The target is a NifU C-terminal domain-containing protein of the NIF FeS cluster assembly system, from Coriobacteriia: MAVNRELLEATLDVIRQSLQADGGDVELIDVDDDGTVTLEMTGACAGCPMSAYDMSEGIERILIEHVPGVTHVRPAMM

The starting design is a 77-residue minibinder: SRLLMLRRIKAIRRDFVRKLRRALRRFRRRMRRLLRSGHYSAADVQAIIRDYLRAHLRLIDEAVALIAEAMEDDENQ

Here is the predicted structure of the unmutated complex.
Amino acid sequence: MAVNRELLEATLDVIRQSLQADGGDVELIDVDDDGTVTLEMTGACAGCPMSAYDMSEGIERILIEHVPGVTHVRPAMM
Amino acid sequence: SRLLMLRRIKAIRRDFVRKLRRALRRFRRRMRRLLRSGHYSAADVQAIIRDYLRAHLRLIDEAVALIAEAMEDDENQ
Repeated sequence: MAVNRELLEATLDVIRQSLQADGGDVELIDVDDDGTVTLEMTGACAGCPMSAYDMSEGIERILIEHVPGVTHVRPAMM
Repeated sequence: SRLLMLRRIKAIRRDFVRKLRRALRRFRRRMRRLLRSGHYSAADVQAIIRDYLRAHLRLIDEAVALIAEAMEDDENQ
């Protein structure tokens, strides 16, 4: 099943707003044919650096649950 | 219609930002209170951070669910 790109981008807009409120950001790097979405997340919540890792796991669950075609989300740690 | 869908999504995002700002203010207030107490542990700090993370993710999940509904409704006319 192909990733629903319109819903993916609308969802990422919400996530971007959320990260920007905490001084971060997110960029969509790639969506491949097997449903893997690669995101680059930058910055951390001011005063809560540990939340960045827990946030990415939660974001993955949200994308898989709500965006048809998404199977995995991974960081662009390059 | 597509215009109605886009207006719904804009309203959802606006409501999301408002709720997130409220959660952040609560987080800052709780953290300040804890630090001023002069007697706290790493576990106390992590509990406040964890509560904020959970509230934050819940707000994202709620907004995304509403956006998905708005797009589904537009698809079905």

The site is largely helical, with a hydrophobic strip formed by target Leu7, Val14, Met55 and Ile62 and a polar border that includes target Glu6, Asp13, Gln17, Ser18 and Asp22. The binder's second helix runs along the strip, while its first helix mostly meets the polar residues. All structures and effects described here come from a predictive model's assessment of the interface, not from measurement. Target residues are marked as such, and all others belong to the binder.

Leucine in place of Arg13, on the first helix, scores far below the starting design, which remains the current lead. The arginine forms a salt bridge with target Asp13 and a hydrogen bond to target Gln17. A leucine side chain can do neither, and the model no longer places the binder reliably, so the starting interface may depend on these polar links.

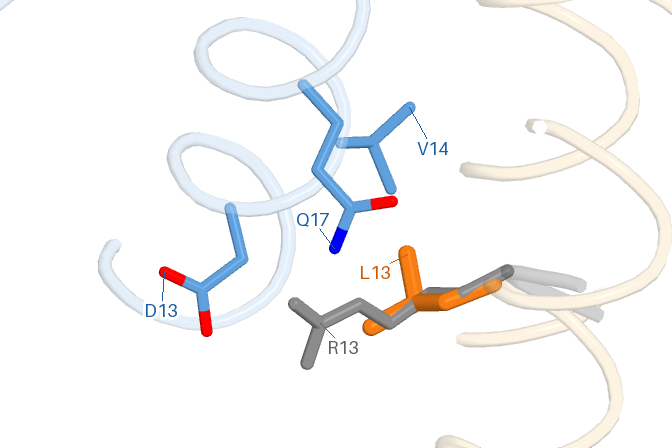
Leucine in place of Arg13 near target Asp13, Val14 and Gln17, with the old side chain gray, the new one orange and the target blue. The close-ups each come from a single predicted structure, whose polar contacts are dashed; the text goes by what most predictions agree on, which may be fewer bonds.

Tyrosine in place of Ile67, on the second helix, is strongly disfavored by the calculation. The isoleucine only grazes target Leu7, Ala10 and Val14. The candidate has no dependable pose to inspect, but the gap may be too narrow for an aromatic ring.

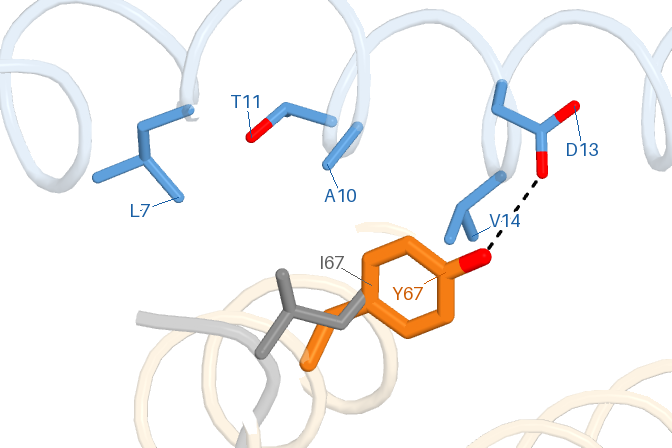
Tyrosine in place of Ile67, with target Leu7, Ala10 and Val14.

Leucine in place of Ala63 is predicted to impair binding severely. The alanine, a turn earlier on the same helix, sits just within reach of target Val14. With leucine the model finds no convincing arrangement, perhaps because the helix needs a small residue here to lie close to the target.

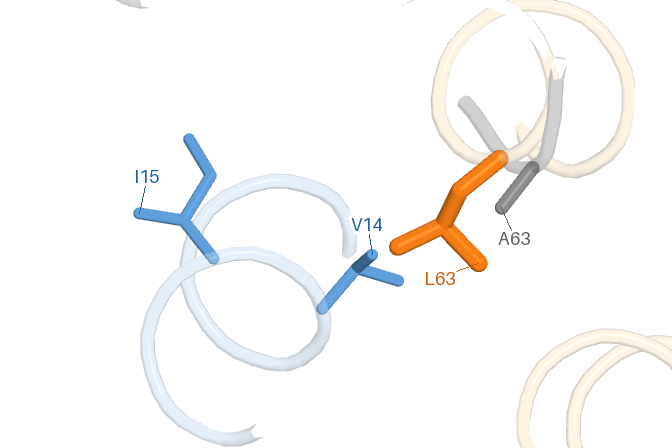
Leucine in place of Ala63, overlaid on the earlier pose beside target Val14 and Ile15.

Phenylalanine in place of Met71 scores far above the starting design and becomes the current lead. Near the end of the second helix, methionine rests against target Glu6 and Leu7. The ring keeps both contacts and adds target Ala10, while the distant Ile49 picks up target Pro49. A broad, rigid side chain probably covers this patch better than a flexible one.

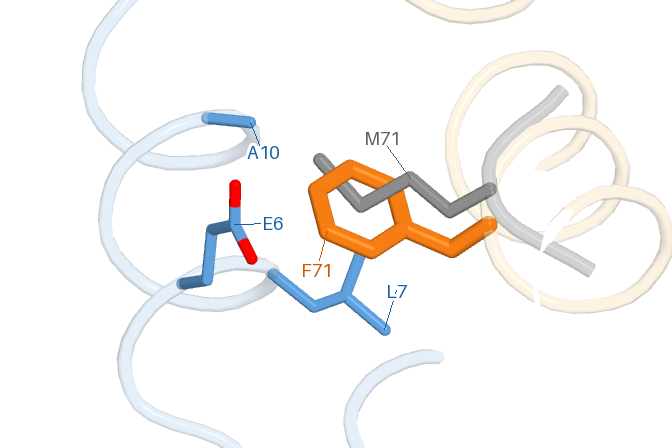
Phenylalanine in place of Met71, with target Glu6, Leu7 and Ala10.

The next candidate combines leucine in place of Phe16, asparagine in place of Val17, isoleucine in place of Phe27 and isoleucine in place of Val64. It scores about level with the current lead and is not kept. Ile64 retains target Thr11, Ile62 and His66 and adds target Val14 and Ile15. However, position 16 loses its packing against target Val14 and Ser18, and position 27 leaves target Pro49. Asn17, like the valine, only brushes target Gln17. Gains and losses may cancel.

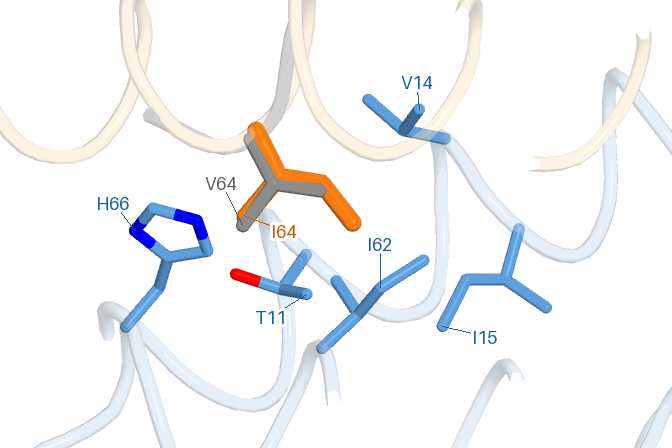
Isoleucine in place of Val64, with target Thr11, Val14, Ile15, Ile62 and His66.

Leucine in place of Arg13, now alongside Phe71, leaves predicted binding about unchanged and is not adopted. The polar links to target Asp13 and Gln17 give way to packing against target Asp13 and Val14. Since this mutation is very costly in the starting design, Phe71 appears to make the arginine dispensable.

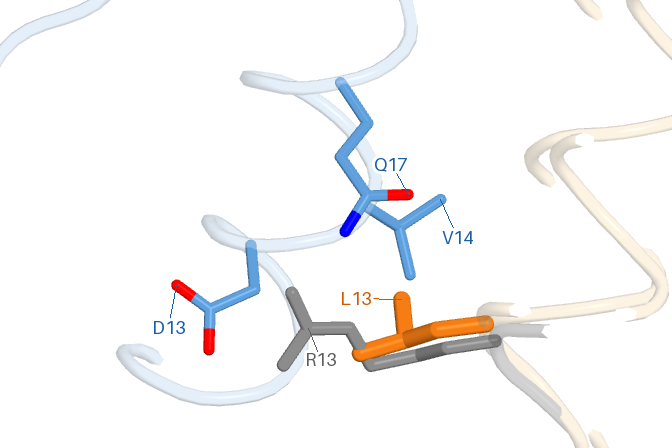
Leucine in place of Arg13, with target Asp13, Val14 and Gln17.

Asparagine in place of Phe16 is favored by the calculation and joins the current lead. The ring lies against target Val14 and Ser18, whereas the small amide forms a hydrogen bond to that serine. Val17 now packs against target Gln17, and Arg13 loses its salt bridge to target Asp13. A compact polar residue may let the first helix settle more comfortably along the polar border.

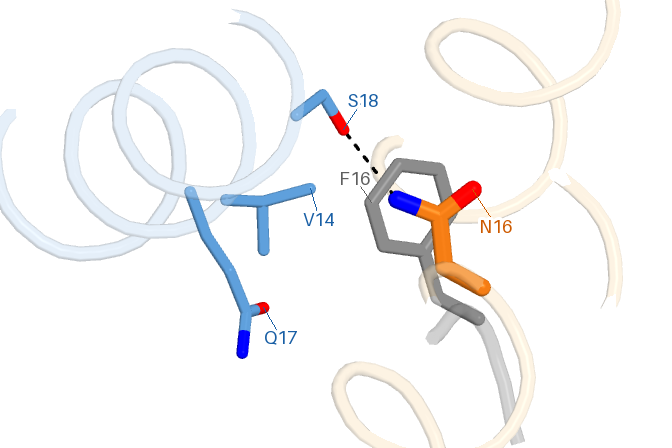
Asparagine in place of Phe16, with target Val14, Gln17 and Ser18.

With leucine in place of Ala63 in this background, the design is far less likely to bind, by the model. Leucine turns a glancing contact with target Val14 into real packing, but Arg13 loses that valine, Asn16 loses its bond to target Ser18, and Val17 slips off target Gln17. The added bulk seems to displace the first helix, which would fit its poor showing in both backgrounds.

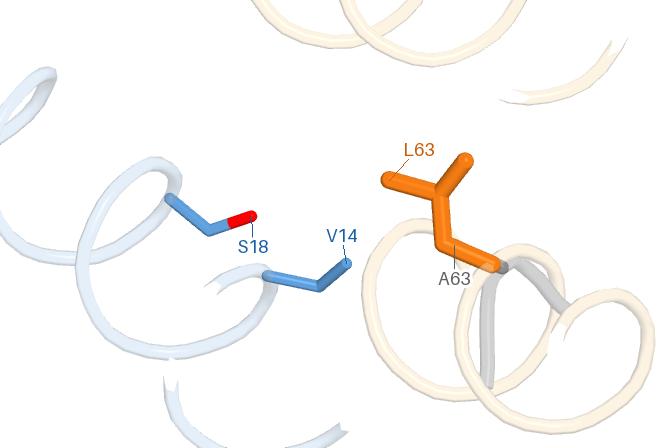
Leucine in place of Ala63, with target Val14 and Ser18.

Leucine in place of Arg13, lysine in place of Leu24, aspartate in place of Tyr52 and arginine in place of Ala68 are together predicted to improve binding, and all enter the current lead. Leu13 packs against target Asp13, Val14 and Gln17, with a backbone hydrogen bond to the glutamine. Lys24 reaches target Ala21 and forms a salt bridge with target Asp22, both of which the leucine hardly meets. Arg68 turns a faint contact with target His66 into packing and a hydrogen bond. Asp52 looks less helpful, trading the tyrosine's hydrogen bond to target Asp22 for a nearby like charge. No single mutation can be given the credit.

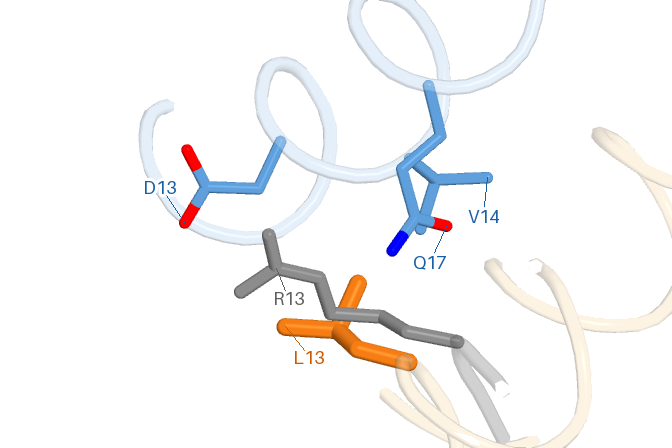
Leucine in place of Arg13, beside target Asp13, Val14 and Gln17.

A candidate with tyrosine in place of each of Arg2, Val64 and Ala65, plus threonine in place of Arg68, scores far below the current lead. It removes the side chains that pair with target Glu6 and bond to target His66, and puts a large ring where Val64 nestles among target Thr11, Val14, Ile62 and His66. Crowding is plausible, but there is no reliable pose and the causes cannot be separated.

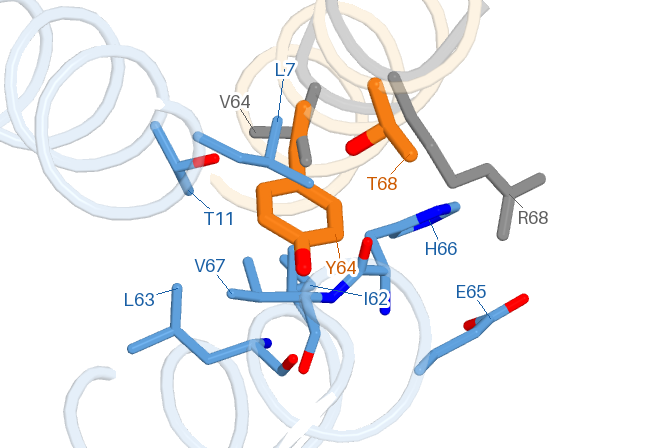
Tyrosine in place of Val64 and threonine in place of Arg68, overlaid on the earlier pose near target Leu7, Thr11, Ile62 and His66.

Aspartate in place of Phe71 is heavily disfavored, and the model cannot position the binder with confidence. The ring covering target Glu6, Leu7 and Ala10 is exchanged for a short acid, which likely leaves the hydrophobic patch bare and repels the glutamate.

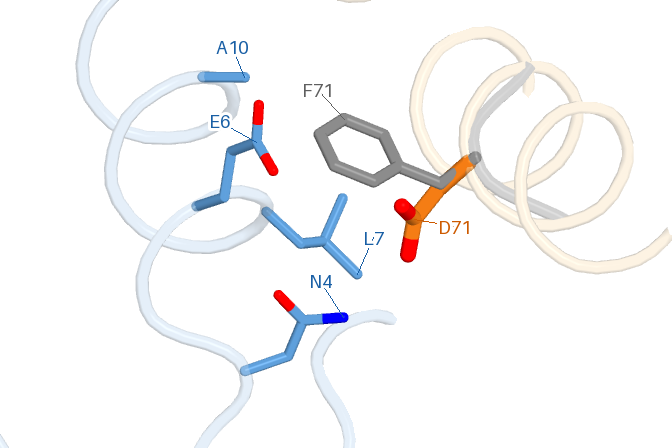
Aspartate in place of Phe71, overlaid on the earlier pose near target Glu6, Leu7 and Ala10.

Lysine in place of Arg22, isoleucine in place of Val45, glutamate in place of His56 and isoleucine in place of Phe71 are jointly predicted to impair binding. Positions 22 and 45 make no lasting contact with the target in either form. His56 packs against target Ser18 and Met55 and bonds to target Asp22, whereas glutamate simply brings a negative charge near that acid. Ile71 keeps target Leu7 but loses target Glu6 and Ala10. Either interface mutation could account for the decline.

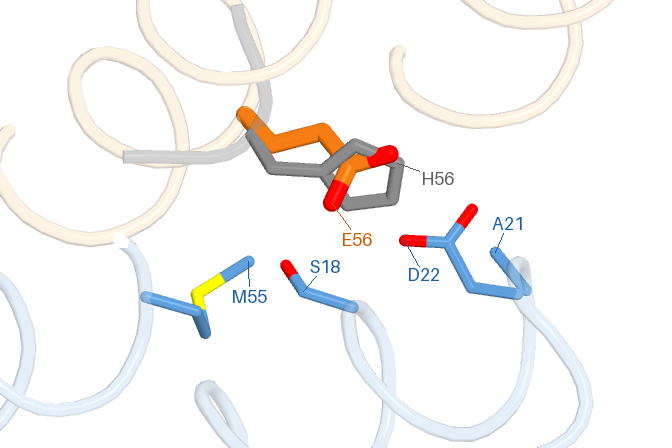
Glutamate in place of His56, with target Ser18, Asp22 and Met55.

Histidine in place of Asp61 scores below the current lead. The aspartate lies near target Glu65, an apparent repulsion, but it also packs against target Ile62 and forms a hydrogen bond to target His66. The new side chain only rests against target His66, so the lost contacts seem to outweigh any relief of charge.

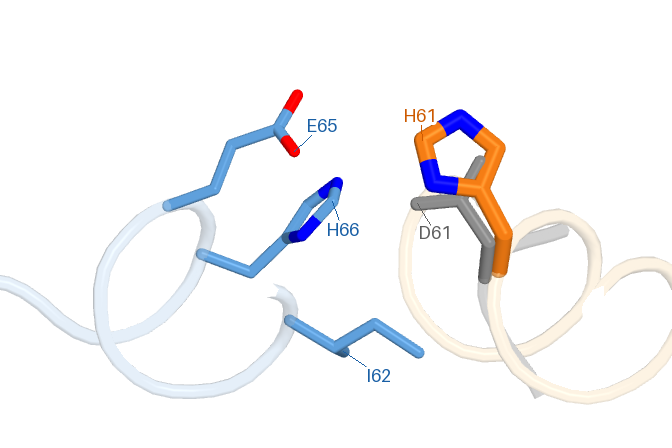
Histidine in place of Asp61, with target Ile62, Glu65 and His66.

The calculation is about indifferent to alanine in place of Leu13, and leucine stays. Alanine gives up target Asp13 and only skims target Val14 and Gln17, while Asn16 moves its hydrogen bond from target Gln17 to target Ser18. The leucine's packing apparently adds little in this background.

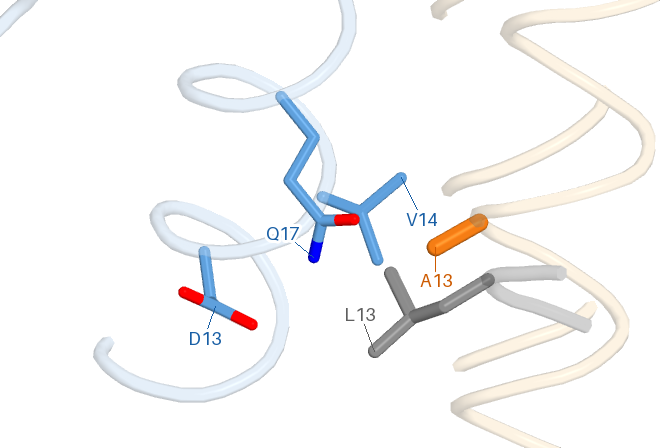
Alanine in place of Leu13, with target Asp13, Val14 and Gln17.

Methionine in place of Leu53 scores on a par with the current lead and is not carried forward. Both hydrophobic side chains lie against target Asp54 and Met55. Nearby, His56 loses its contacts with target Asp22 and Met55 at no evident net cost.

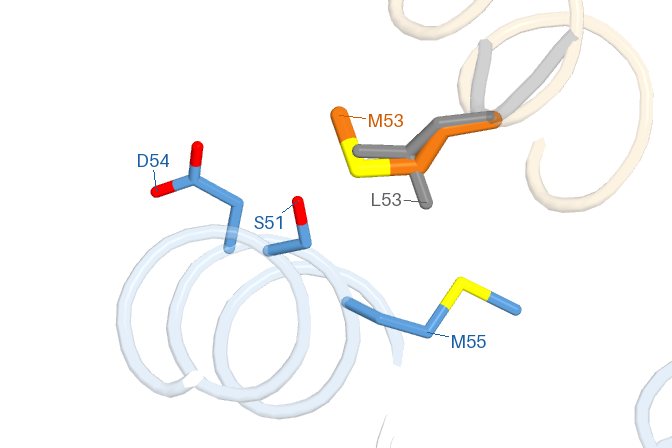
Methionine in place of Leu53, with target Ser51, Asp54 and Met55.

Valine in place of Leu20 makes binding less likely, by the model. Leucine reaches from the first helix to target Gln17 and Ser18, while the shorter valine meets target Ala21 instead. Leu13 and Asn16 also lose their hydrogen bonds to target Gln17, suggesting that the longer side chain helps seat this stretch of helix.

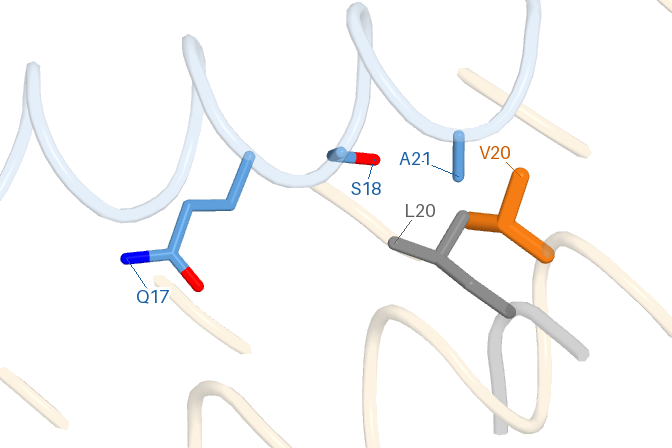
Valine in place of Leu20, with target Gln17, Ser18 and Ala21.

Glycine in place of Val17, phenylalanine in place of Leu53, leucine in place of Val64 and histidine in place of Phe71 together score far below the current lead. Packing thins at every mutated position. Gly17 scarcely reaches target Gln17, Phe53 leaves target Asp54 and Met55, Leu64 loses target Ile62, and His71 keeps only a faint touch on target Glu6. Glycine may also weaken the helix, and the blame cannot be apportioned.

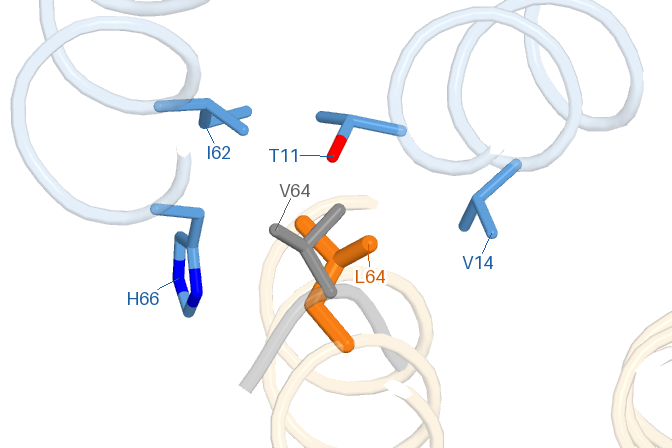
Leucine in place of Val64, with target Thr11, Val14, Ile62 and His66.

Phenylalanine in place of Asn16, a return to the starting residue, is disfavored by the calculation. The ring regains target Val14 but sacrifices the hydrogen bond to target Gln17, and Leu13 loses its hold on target Asp13 and Gln17. Asparagine thus scores above phenylalanine in two backgrounds, with a different hydrogen bond partner in each.

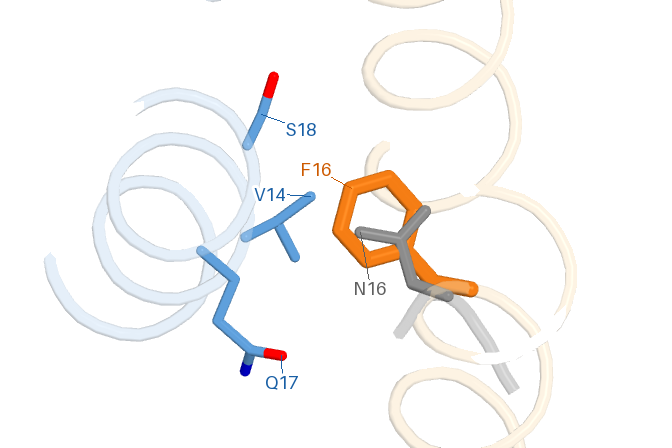
Phenylalanine in place of Asn16, with target Val14, Gln17 and Ser18.

The best design overall carries Leu13, Asn16, Lys24, Asp52, Arg68 and Phe71, scores far above the start and has a confidently predicted interface: SRLLMLRRIKAILRDNVRKLRRAKRRFRRRMRRLLRSGHYSAADVQAIIRDDLRAHLRLIDEAVALIREAFEDDENQ

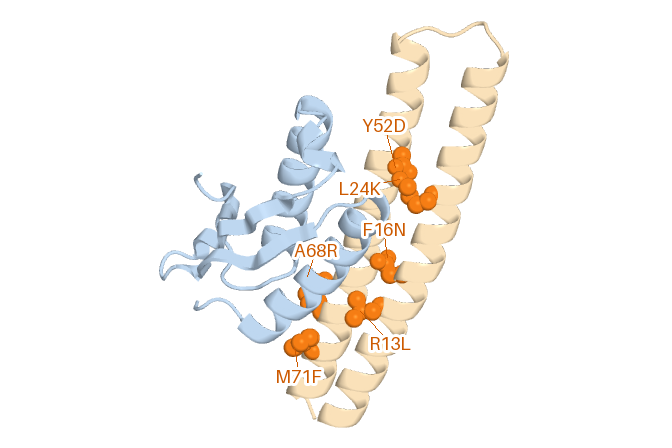
The final complex, with the target pale blue, the binder pale orange and side chains that differ from the start as orange spheres.

For this target, the predictions favor a closely fitted hydrophobic face on the second helix. The clearest preference is phenylalanine at 71, over target Glu6, Leu7 and Ala10. Leu57, Ile60 and Val64 cover the rest of the strip, although the first two are never varied, and position 53 accepts leucine or methionine. Extra bulk in the form of leucine at 63 or tyrosine at 67 is strongly disfavored, as is aspartate at 71.

Along the polar border, the predictions favor asparagine at 16 and leucine at 20 against target Gln17 and Ser18, and aspartate over histidine at 61 beside target His66. Position 13 becomes tolerant once Phe71 is present. Lys24 and His56 near target Asp22, and Arg68 at target His66, look well suited, though their support comes only from combined mutations. Glutamate at 56 is suspect on the same kind of evidence, and Asp52 is carried along with no sign that its own charge helps.